The target is a ferritin from Gammaproteobacteria: MLKTDMIDKLNEQMNLELYSSLLYQQMSAWCSYHSFEGAAAFLRRHAQEEMTHMQRLFDYLTDTGSLPRINAIASPFAEYASLDELFRQTYEHEQLINAKK

The starting binder is a miniprotein of 85 residues: DRLEKVKEILEKLYELFKENPDLFKEIAKEEDPKEAIREVLKIFALREFKLGPDEDSREVMEDVKRELEEDDELIEKLEEIIKSR

Modelled complex:
Amino acid sequence: MLKTDMIDKLNEQMNLELYSSLLYQQMSAWCSYHSFEGAAAFLRRHAQEEMTHMQRLFDYLTDTGSLPRINAIASPFAEYASLDELFRQTYEHEQLINAKK
Amino acid sequence: DRLEKVKEILEKLYELFKENPDLFKEIAKEEDPKEAIREVLKIFALREFKLGPDEDSREVMEDVKRELEEDDELIEKLEEIIKSR
């Protein structure tokens, strides 16, 4: 039984997963551009996992009779001074997502 | 119970470390290799173990972070493994 506040929470989580997927995809592109192929593969895999998580929430909302809503998406940050900085920002993003659960 | 969960997470982090050799070789060349290793392991912890929002789960994750920050011997061993590959 889906209540309105549960629908809103699931839709918000779906949008967070989508944004995270795009962020990690952008980070992976930066890594490949700078020849960090191990980091690029790591981040690309995580982008794919986030998209899968987003799709599962999307499908659950649809299957239970709700209309999923994709919100406006901010452009992911694309410039990093170093691989260290990139992973520092990745860690901060993961902490933010964990706090919203 | 909590101690056992912390140990389980640390064992899984070691497995993820072993599964990503190119990543760790790349971060070990950074200006502060030990801190970079700690950051990536903390990312693994947050991603692979999506614990609930309850107090016990938060305490488990804080204990894992503390072990990664405070166990210099562990991080030194991981750095040595990376350099030996």
């Amino acid at each position: 039984m889906l209540k309105t506040d549960m629908i809103d929470k699931l839709n918000e989580q779906m949008n967070l997963e989508l944004y995270s997927s795009l962020l990690y995809q952008q980070m992976s592109a930066w890594c490949s551009y700078h020849s960090f192929e191990g980091a690029a593969a790591f981040l690309r895999r995580h982008a794919q996992e986030e998209m899968t998580h987003m799709q599962r929430l999307f499908d659950y909302l649809t299957d239970t009779g709700s209309l999923p809503r994709i919100n406006a998406i901010a452009s992911p940050f694309a410039e990093y001074a170093s691989l260290d900085e990139l992973f520092r920002q990745t860690y901060e993003h993961e902490q933010l997502i964990n706090a919203k659960k | 119970d909590r101690l056992e969960k912390v140990k389980e997470i640390l064992e899984k982090l070691y497995e993820l470390f072993k599964e990503n050799p190119d990543l760790f070789k790349e971060i070990a060349k950074e200006e502060d290799p030990k801190e970079a290793i700690r950051e990536v392991l903390k990312i693994f912890a947050l991603r692979e173990f999506k614990l609930g929002p309850d107090e016990d789960s938060r305490e488990v994750m804080e204990d894992v972070k503390r072990e990664l920050e405070e166990d210099d011997e562990l991080i030194e061993k991981l750095e040595e493994i990376i350099k030996s590959r």

The site is mostly helical. The target's Phe42, Leu83, Phe87 and Tyr91 form a hydrophobic surface, which the binder covers with Leu23 and Ile27 from its second helix and Val40, Ile43 and Phe44 from its third. On one side, binder Glu26 hydrogen-bonds to the target's backbone from Glu37 to Ala39. On the other, binder Arg47 meets the target's His46 and an acidic cluster of Glu49, Glu50 and Glu94.

All structures and outcomes here are model predictions, and none comes from an experiment. Mutations are always in the binder. Each mutant is built from and compared with the reference, the best design so far, which at first is the starting binder.

## Mutant 1: E30V and V40F

The binder with E30V and V40F is predicted to be a far weaker hit than the reference. The model cannot place it reliably on the target, so only the old contacts offer clues. Binder Glu30, in a loop, lies against the target's Leu83 and Asp84, and binder Val40 against Phe87. Valine removes a possible repulsion with Asp84, while phenylalanine may be too bulky beside Phe87. The two effects cannot be separated, and both mutations are dropped.

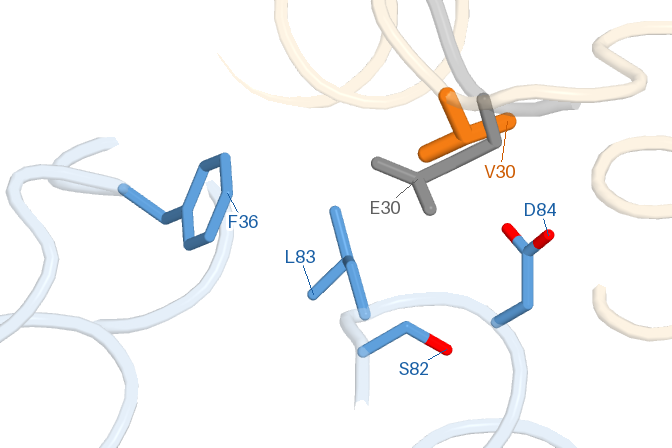
E30V near the target's Phe36, Leu83 and Asp84, with the old side chain in gray, the new one in orange and target residues in blue. Each close-up shows one of several predicted models, with close polar atoms joined by dashes; the text counts only contacts that most of the models share.

## Mutant 2: L23E and K65Q

In silico, the affinity of the L23E/K65Q mutant declines sharply relative to the reference. No dependable complex emerges. Binder Leu23 rests on the target's Ala39, Phe42 and Phe87, whereas binder Lys65, in the fourth helix, only grazes Tyr91 and Gln95. Burying a carboxylate among aromatic rings is costly, which makes L23E the likelier cause, though it is not tested alone. Neither mutation is kept.

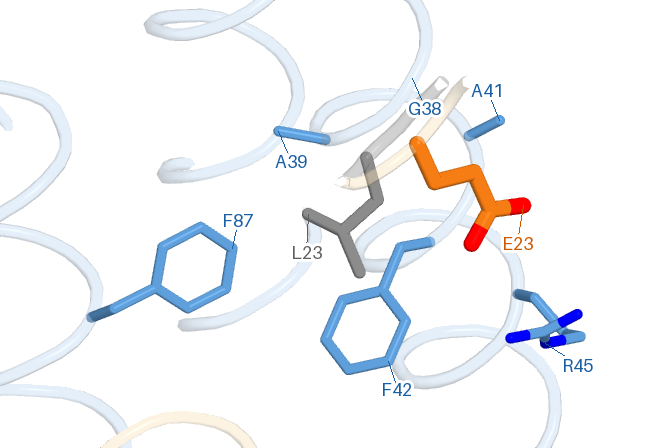
L23E overlaid on the reference pose, near the target's Ala39, Phe42, Arg45 and Phe87.

## Mutant 3: I27V, E31D and L46E

With I27V, E31D and L46E in place, predicted binding falls steeply. The binder's position on the target becomes uncertain. In the reference, its Ile27 contacts the target's Leu83 and Phe87, its Glu31 brushes Asp84, and its Leu46 lies along Tyr91, Glu94 and Gln95. The first two mutations only shorten a side chain. L46E puts a negative charge beside the target's Glu94, a plausible but unproven source of the loss. The reference stands.

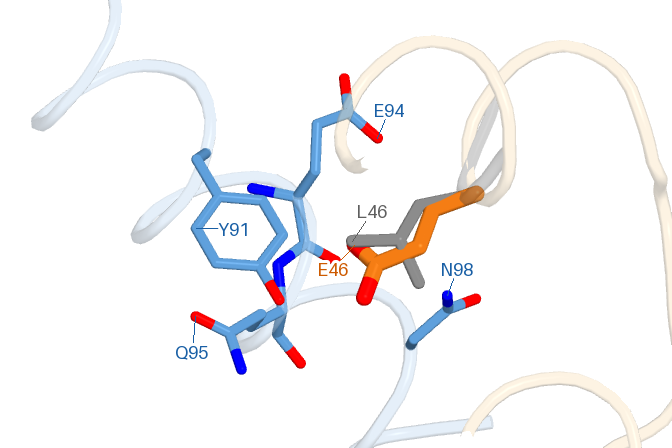
L46E overlaid on the reference pose, near the target's Tyr91, Glu94, Gln95 and Asn98.

## Mutant 4: R47Y

Following R47Y, the target is expected to be bound far worse than by the reference. This single change leaves the model without a credible binding mode. Binder Arg47, in the third helix, hydrogen-bonds to the target's His46 and forms salt bridges with Glu49, Glu50 and Glu94. Tyrosine can donate a hydrogen bond but cannot offset those negative charges, which suggests that the position needs a cation. Arg47 stays.

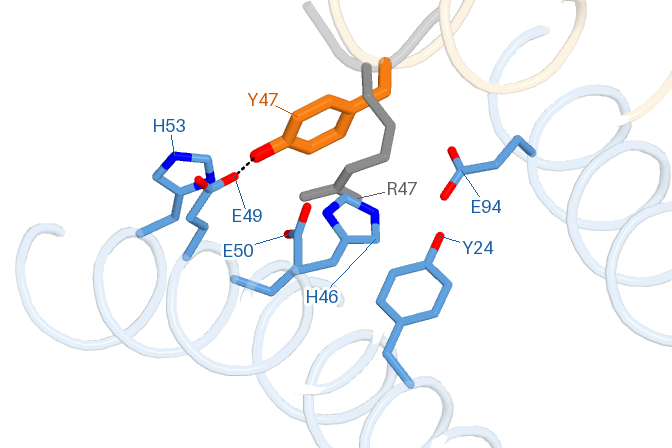
R47Y among the target's His46, Glu49, Glu50 and Glu94.

## Mutant 5: L23Y, R47M and L51I

What L23Y, R47M and L51I do to modelled binding is reduce it greatly. Again the placement is unreliable. Methionine is long and flexible like binder Arg47 but lacks its charge, so the loss is consistent with R47Y. Tyrosine at binder position 23 could also crowd the target's Phe42 and Phe87, while binder Leu51 has no persistent target contact to lose. No single mutation can be blamed, and all are discarded.

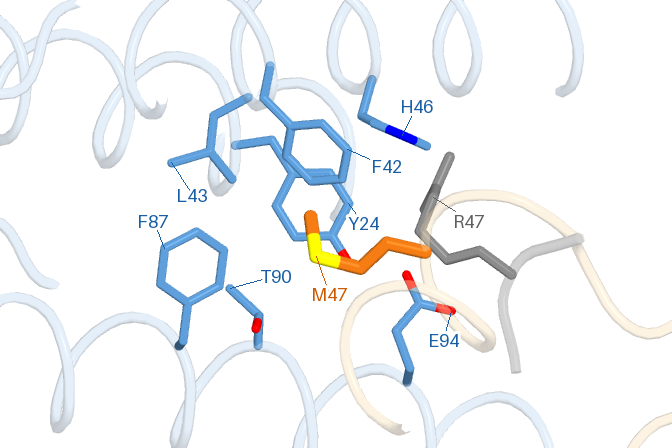
R47M near the target's Tyr24, Phe42, His46 and Glu94.

## Mutant 6: L23T, I43H and K65A

The binder with L23T, I43H and K65A is a far weaker predicted hit than the reference. Its bound structure cannot be trusted. Binder Ile43 normally sits against the target's Phe87, Thr90 and Tyr91, next to the surface covered by binder Leu23. Making both more polar may spoil the hydrophobic center of the interface, while K65A removes only a marginal contact. The reference is unchanged.

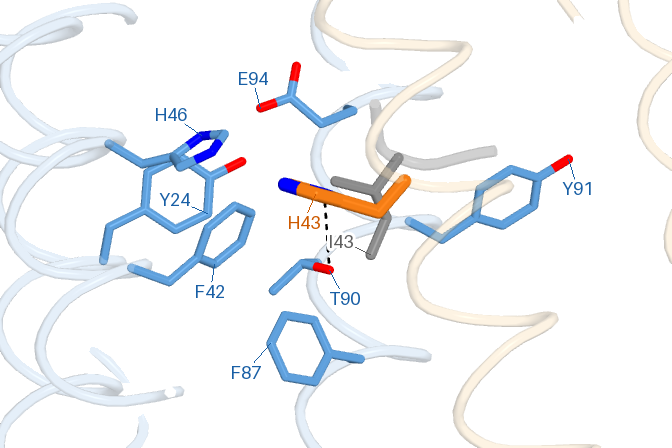
I43H near the target's Phe42, Phe87, Thr90 and Tyr91.

## Mutant 7: E39T

In silico, the affinity of the E39T mutant improves greatly over the reference. Binder Glu39, in the third helix, leans on the target's Arg88 without a salt bridge. Threonine contacts Phe87 instead, and binder Glu30 gains a hydrogen bond to the backbone of the target's Asp84. A short, uncharged side chain with a methyl group probably suits the edge of the aromatic surface and lets the nearby loop settle. This mutant becomes the reference.

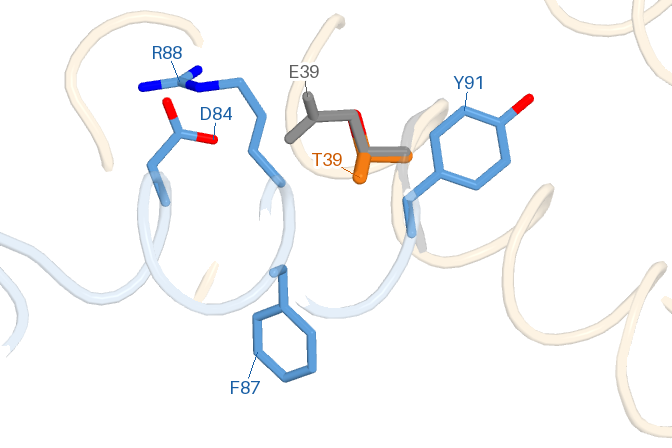
E39T near the target's Asp84, Phe87, Arg88 and Tyr91.

## Mutant 8: K50R

With K50R in place, predicted binding stays level. Binder Lys50, in the third helix, makes only glancing contact with the target's His53, whereas arginine forms salt bridges with Glu17 and Glu50. The new contacts bring no clear gain, perhaps because exposed ion pairs do little more than repay the cost of displacing water. The reference keeps lysine.

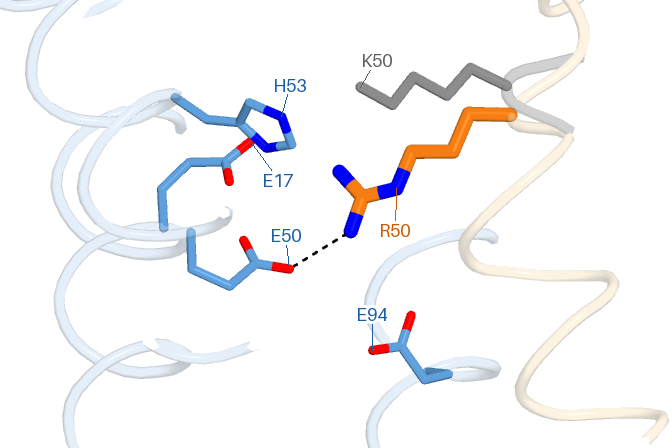
K50R near the target's Glu17, Glu50, His53 and Glu94.

## Mutant 9: D32N

Following D32N, the target is expected to be bound about as well as by the reference. Neither aspartate nor asparagine at this binder loop position makes a lasting contact with the target, so the charge seems to matter little. The mutation is not carried forward.

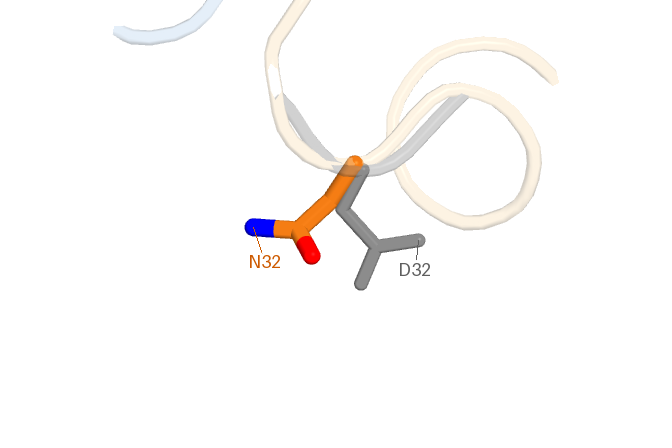
D32N, with no target residue near enough to be drawn.

## Mutant 10: D22E, E30Q and D71S

What D22E, E30Q and D71S do to computed binding is essentially nothing. Binder residue 22 skims the target's Gly38 in either form, and residue 71 has no stable target contact. Binder Gln30 still lies against the target's Leu83 and Asp84 but loses the hydrogen bond to the Asp84 backbone. Removing a negative charge beside that aspartate may compensate. None of the mutations is adopted here.

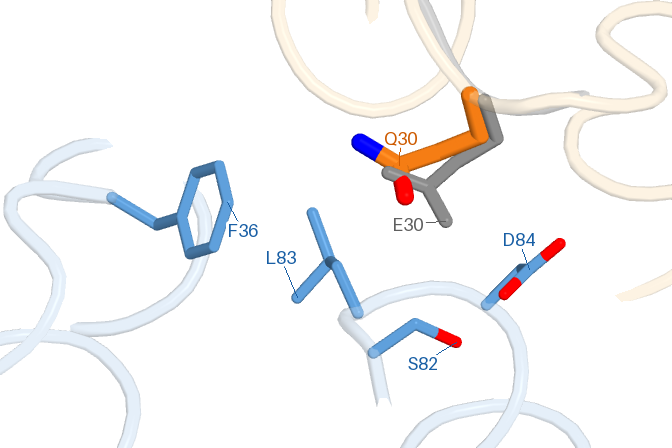
E30Q beside the target's Ser82, Leu83 and Asp84.

## Mutant 11: L46H

The binder with L46H is predicted to be a weaker hit than the reference. In the reference, binder Leu46 spans the target's Tyr91, Glu94, Gln95 and Asn98. Histidine keeps Tyr91 and hydrogen-bonds to Asn98 but gives up Glu94 and Gln95. Broad nonpolar contact along this target helix appears to be worth more than the new polar bond, a reading that also fits the mutant containing L46E. Leu46 stays.

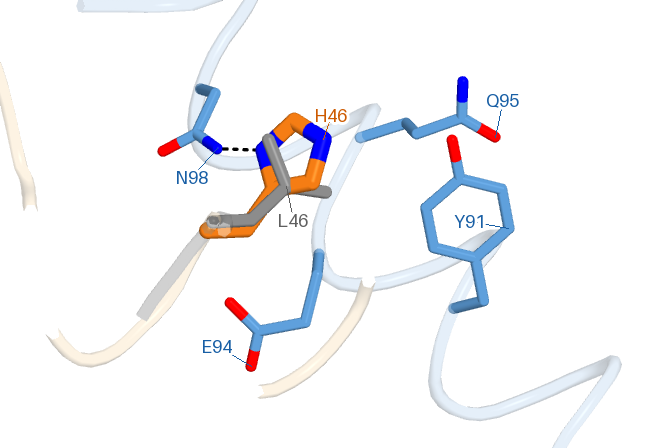
L46H near the target's Tyr91, Glu94, Gln95 and Asn98.

## Mutant 12: V40T

In silico, the affinity of the V40T mutant declines relative to the reference. Threonine has nearly the shape of valine and still touches the target's Phe87. However, binder Ile27 loses its contact with that ring, while binder Thr39 picks up Tyr91. A hydroxyl in place of a methyl probably sits poorly here and shifts the surrounding packing. Val40 is retained.

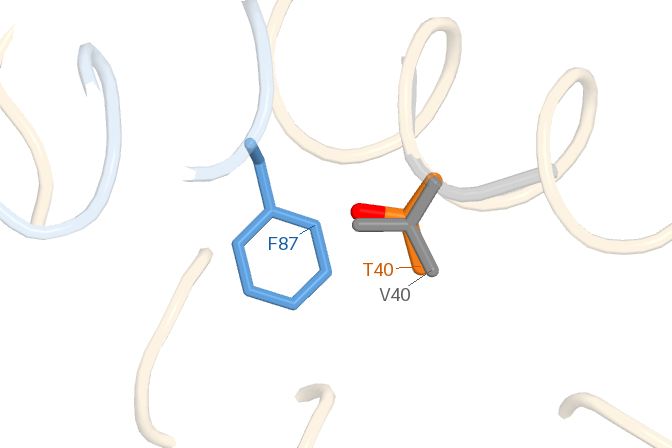
V40T against the target's Phe87.

## Mutant 13: R47K

With R47K in place, modelled binding holds level. The binder's lysine still lies against the target's His46 and keeps salt bridges with Glu50 and Glu94, although the bridge to Glu49 and the hydrogen bond to His46 disappear. Set beside the tyrosine and methionine mutants, this suggests that positive charge matters more than arginine's particular bonding pattern. The reference keeps arginine.

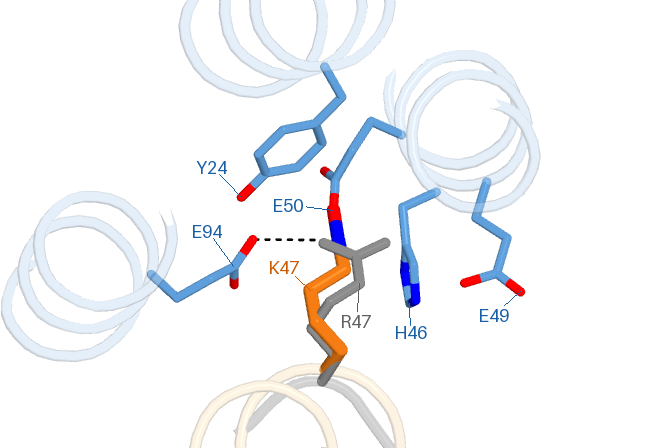
R47K among the target's His46, Glu49, Glu50 and Glu94.

## Mutant 14: E30Q, F44M and K50R

Following E30Q, F44M and K50R, the target is expected to be bound better than by the reference. Binder Met44 takes over the phenylalanine's contact with the target's Phe42, and binder Val40 now reaches that ring too. Binder Gln30 stays against Leu83 and Asp84, without the backbone hydrogen bond. Binder Arg50 pairs with the target's Glu17 and Glu50 and hydrogen-bonds to His53, though it also approaches the positive Lys101.

K50R alone and E30Q in another combination made no clear difference, so it is tempting to credit a flexible methionine that allows closer packing around the target's Phe42. But F44M is never tested alone, and the gain may need the combination. All three enter the reference.

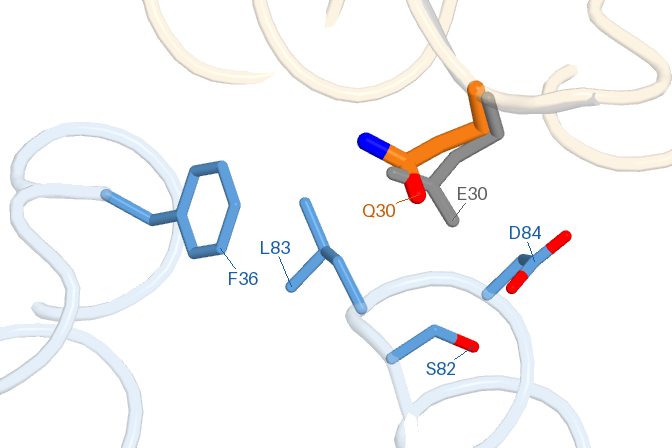
E30Q near the target's Phe36, Leu83 and Asp84.

## Mutant 15: E26F, K42F and R50T

What E26F, K42F and R50T do to predicted binding is cut it drastically. The model finds no convincing way to seat this binder. Phenylalanine cannot reproduce the side-chain hydrogen bonds from binder Glu26 to the target's Glu37, Gly38 and Ala39 backbone. K42F puts a bulky ring where the binder meets Tyr91, and R50T removes the charge that pairs with Glu17 and Glu50. Losing the backbone anchor is a plausible cause, but the effects are entangled. The reference stands.

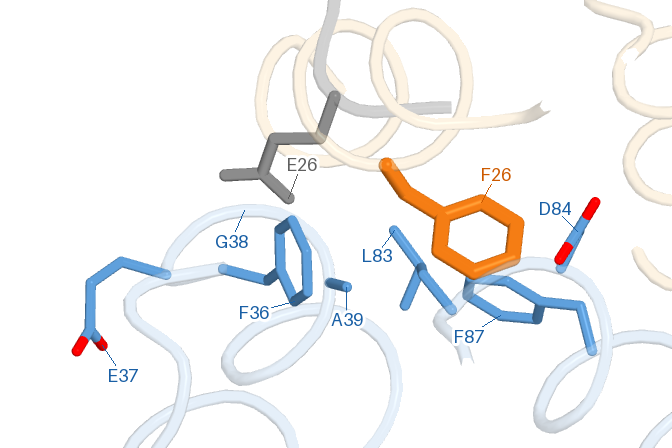
E26F overlaid on the reference pose, near the target's Phe36, Glu37, Gly38 and Ala39.

## Mutant 16: L23A and I27V

The binder with L23A and I27V is a stronger predicted hit than the reference. Both mutations shrink side chains in the binder's second helix. Ala23 touches the target's Gly38 and Phe42, giving up Ala39 and Phe87, while Val27 keeps Phe87 and releases Leu83. Elsewhere, binder Asn20 gains contact with the target's Phe42, and binder Arg50 reaches Glu94 and Ile97.

Smaller nonpolar residues may let the helix sit closer, although neither mutation is isolated. The result also suggests that I27V was not the main problem in mutant 3. Both are kept.

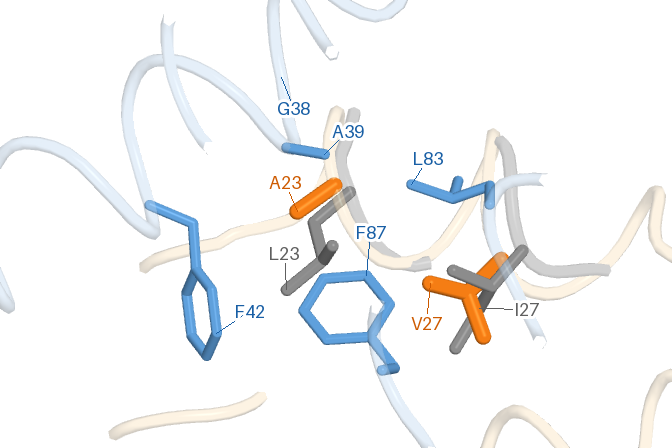
L23A and I27V near the target's Gly38, Ala39, Phe42, Leu83 and Phe87.

## The final design

Mutant 16 is the best design overall: DRLEKVKEILEKLYELFKENPDAFKEVAKQEDPKEAIRTVLKIMALREFRLGPDEDSREVMEDVKRELEEDDELIEKLEEIIKSR

It carries L23A, I27V, E30Q, E39T, F44M and K50R. Its modelled interface is well defined, and it is predicted to bind far better than the starting binder.

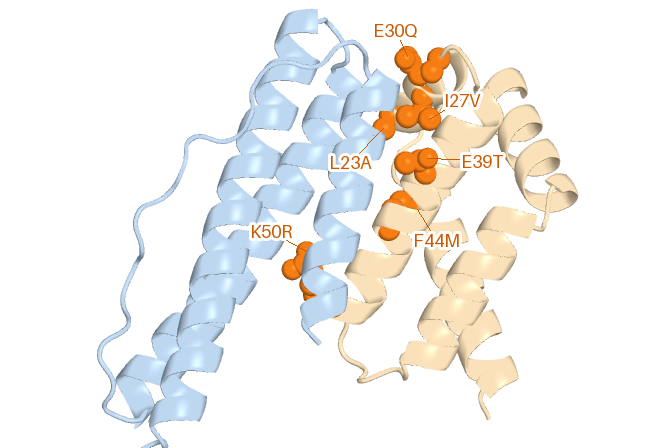
The final complex, with the target in pale blue, the binder in pale orange and the side chains that differ from the start as orange spheres.

## What this target wants

The predictions favor compact, mostly nonpolar side chains over the target's Phe42, Phe87 and Tyr91, supplied by binder Ala23, Val27, Val40, Ile43 and Met44. At the edge of this surface, threonine at binder position 39 gives the clearest single gain over the original glutamate. Leucine at binder position 46 is favored along the target helix from Tyr91 to Asn98.

Polar contacts flank this center. Binder position 47 calls for arginine or lysine facing the target's Glu50 and Glu94, with binder Arg50 joining the same cluster. Binder Glu26 holds the target's Glu37 to Ala39 backbone and looks worth preserving, while glutamate or glutamine serves at binder position 30.

The predictions argue against tyrosine at binder position 47, threonine at 40 and histidine at 46. On weaker evidence, drawn from combined mutations, they also disfavor methionine at 47, polar or bulky residues at 23, histidine at 43, phenylalanine at 26, 40 or 42, and an acid at 46.